# Reading the interface of a minibinder against a bacterial pterin enzyme

Our target was 6-carboxy-5,6,7,8-tetrahydropterin synthase, a bacterial enzyme. The site lay across exposed strands and neighbouring loops, with a hydrophobic middle and charged edges.

Here is the target sequence: MFTVTVRDRIMVAHSLAGEEFGPAQRLHGATYVVEAAFRGKSLDPSGVLVDIAKATSELRAVLADLDFQNLDELPAFTGRNRTTEAVAEVIGDELAARVGEGVLGNGVTSVAVTLRESDVAWVTYEAPRVLTEP

And here is the starting design, a helical minibinder of 92 residues: SNLTPAEHRAELAFLKSLRNEVIVVLIKVRAGARKTGNQRDLALLRIYREELLGVKDLLEAGDAATFPAVETHLKALSRKLNRRLRAYEAAQ

Here is the predicted structure of the unmutated complex.
């Protein structure tokens, strides 16, 4: 099993509903370091699981819908608190769809997304397994 | 700087909070610039985004010697962005 990880960043505003969130209930900014981990067992004839430049550009394309946005106003979060877990799920599901479409080649079978707001705690979402047809 | 571990944590938390406030103002200015088609402001906001990402990198490194310069930079960005935001609000 091979894992290829690419990293990018987004800058957002959001508020979190619920008294347990204290000051985070007010609209505030956050920066997420986003790591997309593409996994698979099969390498191509050149010994590559996924083209890193392609993986990087696909991650950027998914993140462009979130970057510079107030998440409270985005349809992707309708009916959901804009927690780190919710953001990770939105990103992970979009990347998993691209994996399933074969955009990242035939060797990648799954993706996990890690969001780091700080250097001491982070969230990883493992998107549902994707079957890629040879 | 000779900050205790507790003072270092408190100063870092303060600077991260200040950065997060600047991000909110940046996003509000971007909304105004998009609504009015102000391409100059949209281009400047991309530069300011890169500066804020650089601040995050400095704060992650955690070198207290950089904290005064980071604070000065964030306050300058805040002033620039709030001036632009007030201009968009006055035009409404």
């Amino acid at each position: 099993m091979f894992t290829v990880t690419v990293r990018d960043r987004i800058m957002v505003a959001h508020s979190l509903a619920g008294e347990e969130f204290g000051p985070a209930q007010r609209l505030h900014g956050a920066t997420y370091v986003v790591e997309a981990a593409f996994r698979g067992k099969s390498l191509d004839p050149s010994g590559v699981l996924v083209d890193i430049a392609k993986a990087t550009s696909e991650l950027r394309a998914v993140l462009a819908d979130l970057d510079f946005q107030n998440l409270d106003e985005l349809p992707a979060f309708t009916g959901r608190n804009r927690t780190t877990e919710a953001v990770a799920e939105v990103i992970g599901d979009e990347l998993a769809a691209r994996v399933g479409e074969g955009v990242l080649g035939n060797g990648v079978t799954s993706v996990a997304v890690t969001l780091r707001e700080s250097d001491v705690a982070w969230v990883t979402y493992e998107a549902p397994r994707v079957l890629t047809e040879p | 700087s000779n900050l205790t571990p507790a003072e270092h944590r408190a100063e870092l938390a303060f600077l991260k909070s200040l950065r997060n406030e600047v991000i909110v103002v940046l996003i509000k200015v971007r909304a105004g610039a998009r609504k009015t088609g102000n391409q100059r402001d949209l281009a400047l906001l991309r530069i300011y985004r890169e500066e804020l990402l650089g601040v995050k990198d400095l704060l992650e490194a955690g070198d207290a010697a950089t904290f005064p310069a980071v604070e000065t930079h964030l306050k300058a960005l805040s002033r620039k962005l709030n001036r632009r935001l007030r201009a968009y609000e006055a035009a409404q």

Nothing was measured at the bench; every structure and every effect on binding was computed.

Let's get our bearings. Binder helix 1 laid I23 against target M11 and G29, and I27 among target V12, A13, F68 and Q69. Helix 2 brought L52 and L53 to target M11, while its R49 and D57 formed salt bridges with target D67 and R9, respectively.

Each variant was made from, and compared with, the best design so far, which I'll call the incumbent. Residues belong to the binder unless I mark them as the target's.

## 1. I27->R and D57->Y

The first variant, I27->R with D57->Y, was predicted to bind far worse. It could not be placed reliably, so we have only the old contacts to reason from. Arginine brought charge to a largely hydrophobic spot, and tyrosine removed the acid paired with target R9. Either could have been responsible.

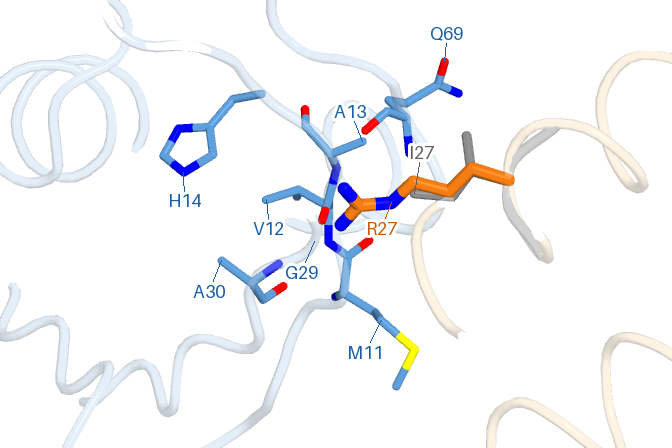
I27->R overlaid on the earlier pose near target V12, A13 and Q69, with the old side chain gray, the new one orange and target residues blue. The close-ups each come from a single predicted structure, whose polar contacts are dashed; the discussion ignores those that don't recur across predictions.

## 2. K28->M and R49->W

With K28->M and R49->W, predicted binding was worse. Position 28 only grazed target L27 either way. Tryptophan still lay against target M11 and F68, but offered target D67 a hydrogen bond in place of a salt bridge. Losing that charge pairing was the plausible cost.

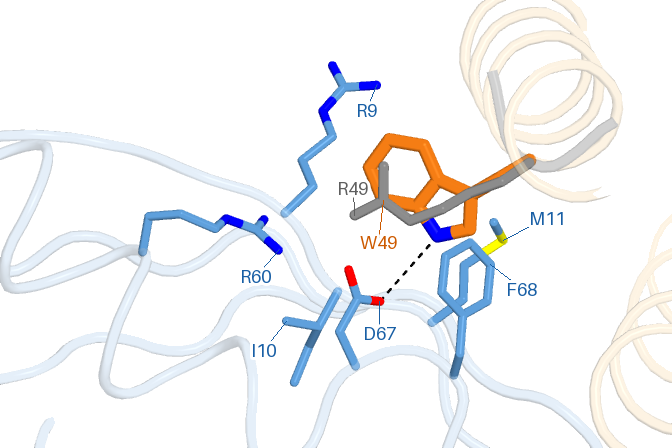
R49->W beside target M11, D67 and F68.

## 3. E60->Q and R84->M

Pairing E60->Q with R84->M left predicted binding about the same. Glutamine removed a negative charge beside target D119 and rested against that residue, while position 84, on helix 3, stayed outside the interface. Relieving the repulsion apparently bought little, and the incumbent stayed.

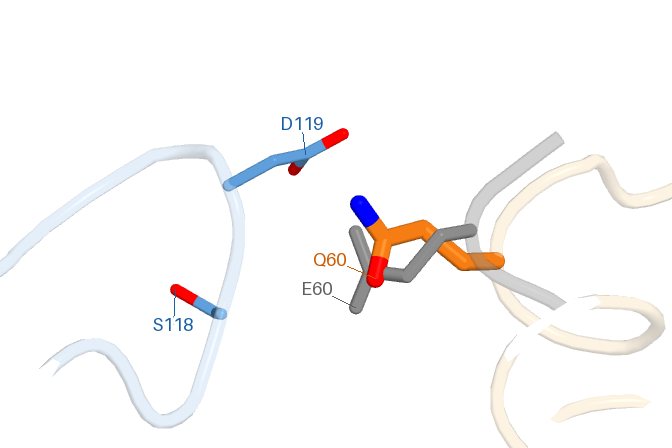
E60->Q beside target S118 and D119.

## 4. L26->Y and I27->L

The variant carrying L26->Y and I27->L was predicted to bind worse. Tyrosine still met target F68, but leucine lost isoleucine's contact with target V12. Hydrogen bonds from N20's backbone to target G29 and from R49 to target R9 also disappeared. Altered branching at 27, or added bulk at 26, may have disturbed the fit.

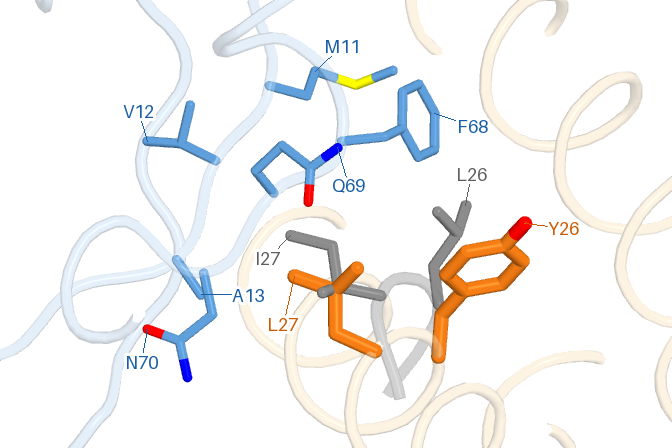
L26->Y and I27->L with target V12, A13 and F68.

## 5. R19->M and I27->Y

Next came R19->M and I27->Y, together predicted to bind far worse. Methionine merely brushed target T31. Tyrosine kept isoleucine's neighbours and added hydrogen bonds to the backbone of target M11, F68 and Q69, yet N20 and R49 lost the same bonds as in variant 4. Perhaps the ring made room for itself at their expense.

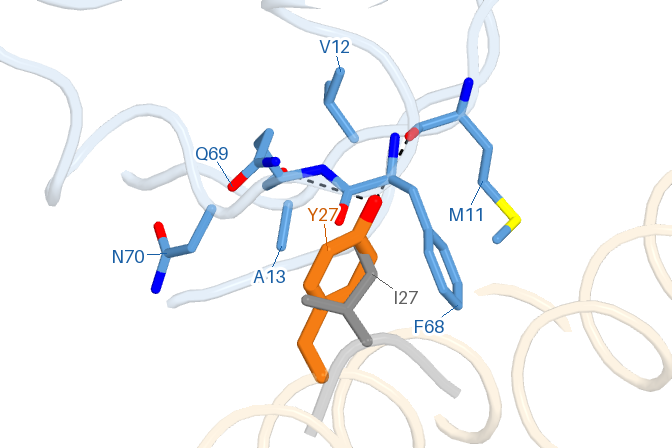
I27->Y among target M11, F68 and Q69.

## 6. I23->W and L26->Y

Combining I23->W with L26->Y made predicted binding far worse, and no trustworthy arrangement emerged. The original side chains had sat against target M11, G29 and F68, where larger aromatic rings probably lacked room.

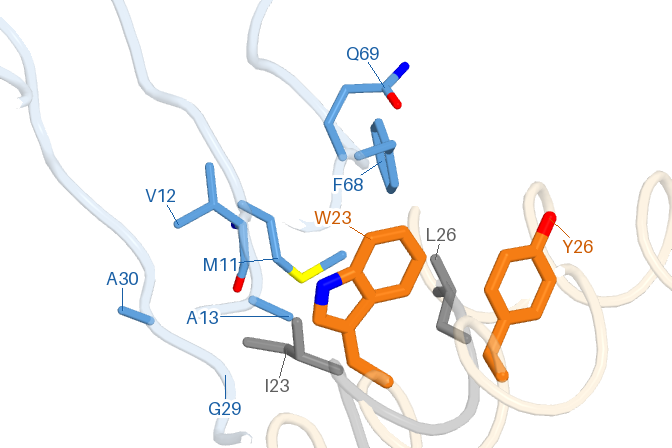
I23->W and L26->Y with target M11, G29 and F68.

## 7. N20->L and I23->L

The mutations N20->L and I23->L gave a variant predicted to bind about as well as the incumbent, and were not kept. L20 still touched target G29 but lost asparagine's hydrogen bonds. L23 preserved isoleucine's contacts and also reached target F68. Gains and losses may have balanced.

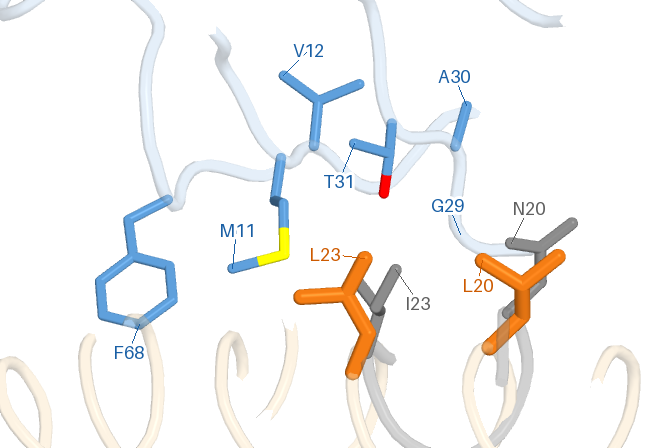
N20->L and I23->L near target M11, G29 and F68.

## 8. N20->A and K56->H

With N20->A and K56->H, the design was predicted to bind better, and it became the incumbent. Alanine kept the backbone-to-backbone hydrogen bond with target G29, which needs no polar side chain. Histidine stayed against target T31 but gave up lysine's bond to the backbone of target E117.

Meanwhile, R19 gained a hydrogen bond to target T31, and E60 one to the backbone of target D119. Those may have helped, though we cannot credit either mutation alone.

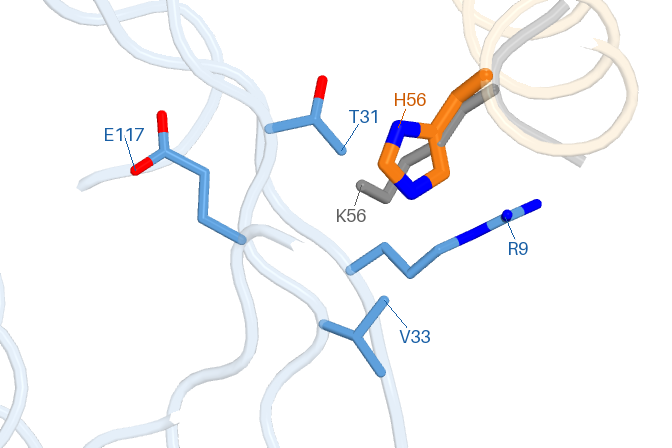
K56->H near target R9, T31 and E117.

## 9. L44->K and E60->Q

Adding L44->K and E60->Q made no real difference to predicted binding, so neither was carried forward. Position 44 had no lasting contact before or after. Glutamine shed both the repulsion from target D119 and the hydrogen bond to its backbone, possibly an even trade.

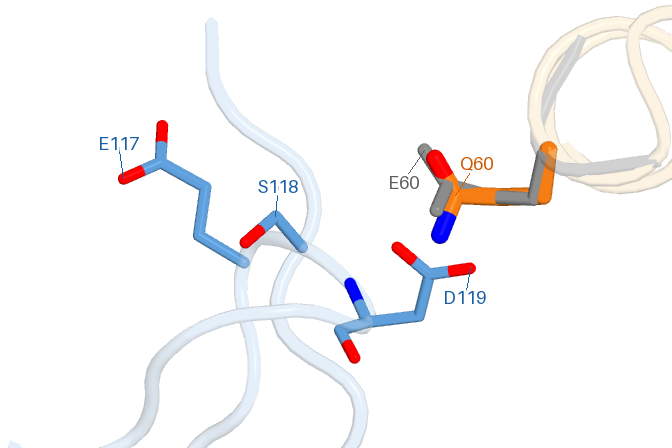
E60->Q alongside target E117, S118 and D119.

## 10. I27->M and L52->F

I27->M together with L52->F was predicted to bind far worse. Both positions kept their partners, and methionine also reached target M11. However, L53 came away from target M11, and R19 and R49 lost hydrogen bonds. I read this as possible crowding: staying hydrophobic was not enough.

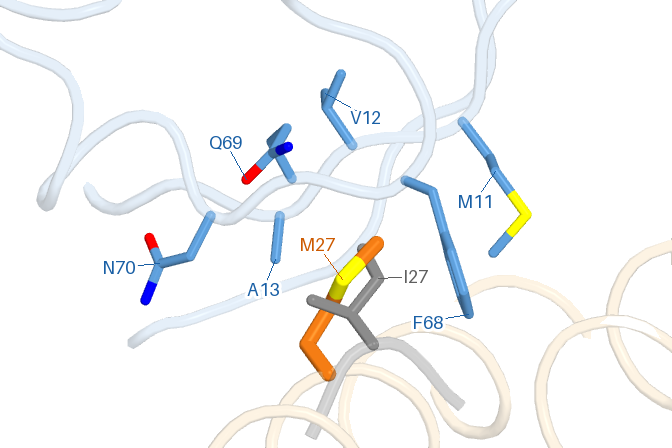
I27->M among target M11, V12, A13 and F68.

## 11. I23->R and L52->T

For I23->R with L52->T, the prediction was far worse binding, without a dependable placement. Both original residues had covered target M11. A long charged side chain and a short polar one were presumably poor company for that methionine.

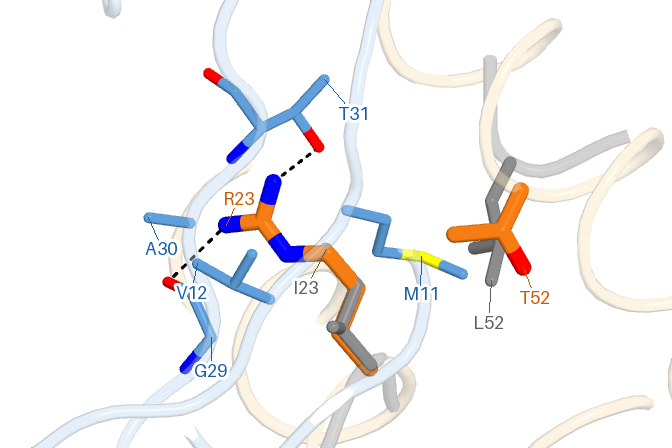
I23->R and L52->T with target M11 and G29.

## 12. I23->V and L53->I

A variant with I23->V and L53->I was predicted to bind worse. Valine kept the same partners with one carbon fewer, while I53 touched target R9 but no longer target M11. Thinner coverage of the methionine was a likely explanation.

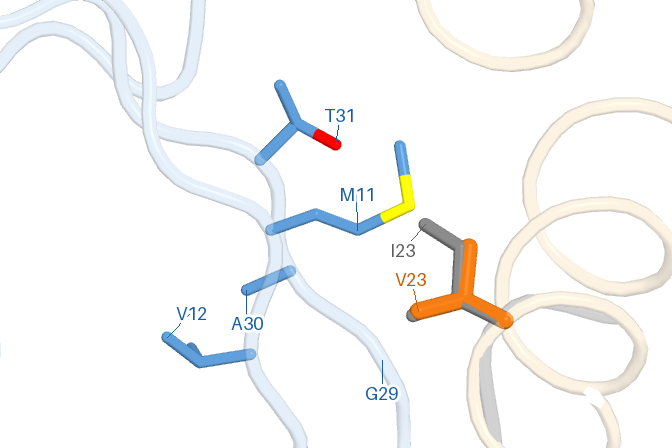
I23->V beside target M11 and G29.

## 13. L26->A and E60->Q

L26->A combined with E60->Q was predicted to bind far better, and both mutations entered the incumbent. Alanine still touched target F68, while glutamine only skimmed target D119. Around them, I27 reached target N70, L52 met target F68, and L53's backbone bonded to target R9, although A20 and R49 lost hydrogen bonds to the target backbone.

Since the earlier variants containing E60->Q had changed little, the smaller residue at 26 may have let the helices settle more snugly. That remains an inference, because L26->A was never tried alone.

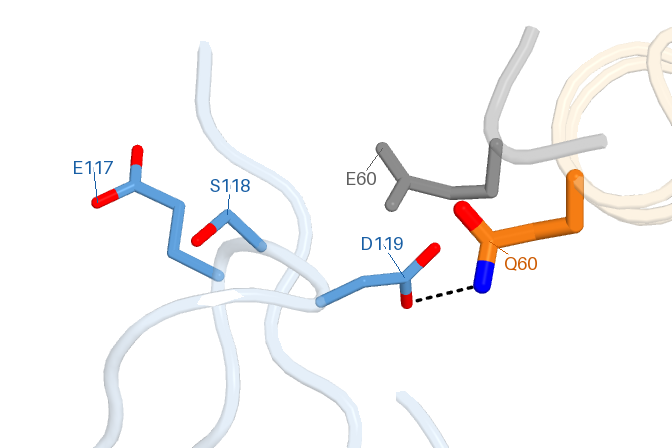
E60->Q near target S118 and D119.

## 14. A20->T and Q60->H

Predicted binding held roughly level with A20->T and Q60->H, leaving the incumbent in place. Threonine rested on target G29 as alanine had. Histidine added a hydrogen bond to target D119, but that edge contact seemed to count for little.

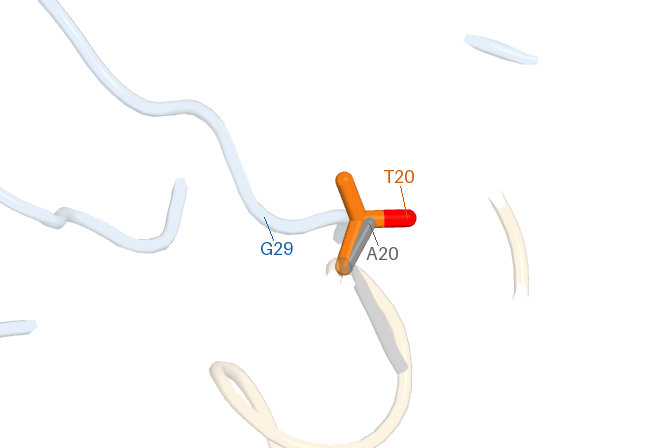
A20->T against target G29.

## 15. I23->E and K28->T

After I23->E and K28->T, the design was predicted to bind far worse. Threonine lost only a glancing contact with target L27. Glutamate gained hydrogen bonds to target T31 and the backbone of target A30, but L52 left target F68 and H56 lost its bond to target R9. The new bonds probably could not repay the cost of stripping water from a charge beside target M11.

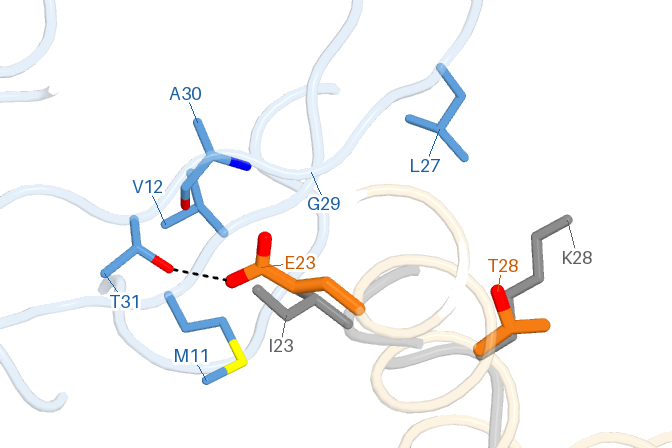
I23->E and K28->T with target M11, L27, A30 and T31.

## 16. R30->M and Q60->N

The R30->M and Q60->N variant was predicted to bind much like the incumbent, which stayed. Methionine leaned on target F68 without arginine's hydrogen bond to its backbone, and asparagine made no persistent contact. Nonpolar contact appeared sufficient at position 30.

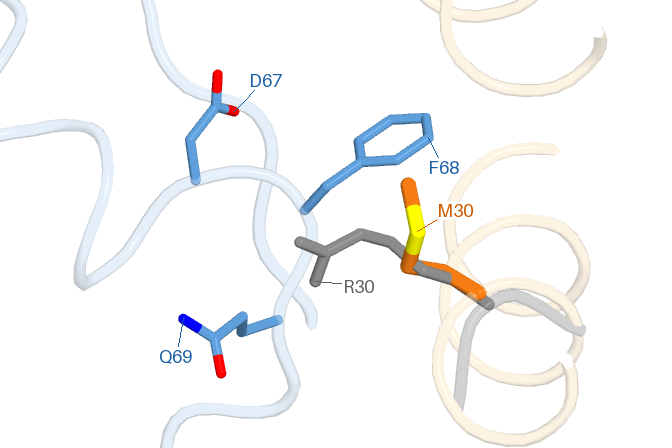
R30->M beside target D67, F68 and Q69.

## 17. R19->V and V24->L

R19->V with V24->L was predicted to bind far worse. Valine lost arginine's hydrogen bond to target T31, and position 24 moved from target H28 to target L27 and N70. The whole binder shifted, pulling I27 off target V12 and A13. Either the missing bond or the added bulk could have prompted the move.

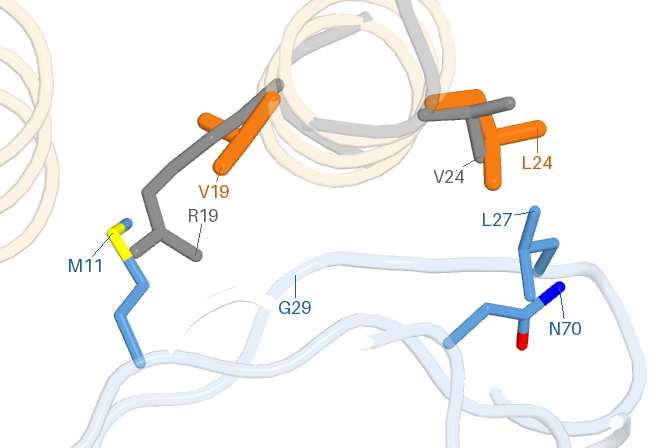
R19->V and V24->L near target L27, G29 and N70, with the old binder overlaid on the new pose.

## What this target wanted

The best design was variant 13, carrying N20->A, L26->A, K56->H and E60->Q. It was predicted to bind far better than the start, with a confidently modelled interface.

Here is its sequence: SNLTPAEHRAELAFLKSLRAEVIVVAIKVRAGARKTGNQRDLALLRIYREELLGVHDLLQAGDAATFPAVETHLKALSRKLNRRLRAYEAAQ

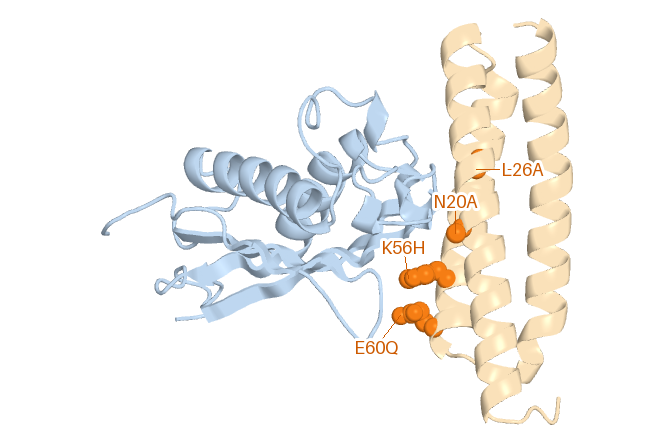
The final complex, with the target pale blue, the binder pale orange and side chains that differ from the start as orange spheres.

So what should you take home? The predictions favored a closely fitted aliphatic centre: isoleucine at 27 against target V12, A13 and F68, isoleucine or leucine at 23, and leucines at 52 and 53 around target M11. Alanine at 26 and valine at 24 completed that surface.

Around it, they favored keeping R49 paired with target D67, D57 with target R9, and R19 and H56 beside target T31. Positions 20, 30 and 60 tolerated some variety.

Because mutations came in pairs, individual blame stayed uncertain. Still, the predictions argued against charge at 23 or 27, against aromatic bulk at 23, 26, 27, 49 or 52, and against trading the central fit for extra hydrogen bonds.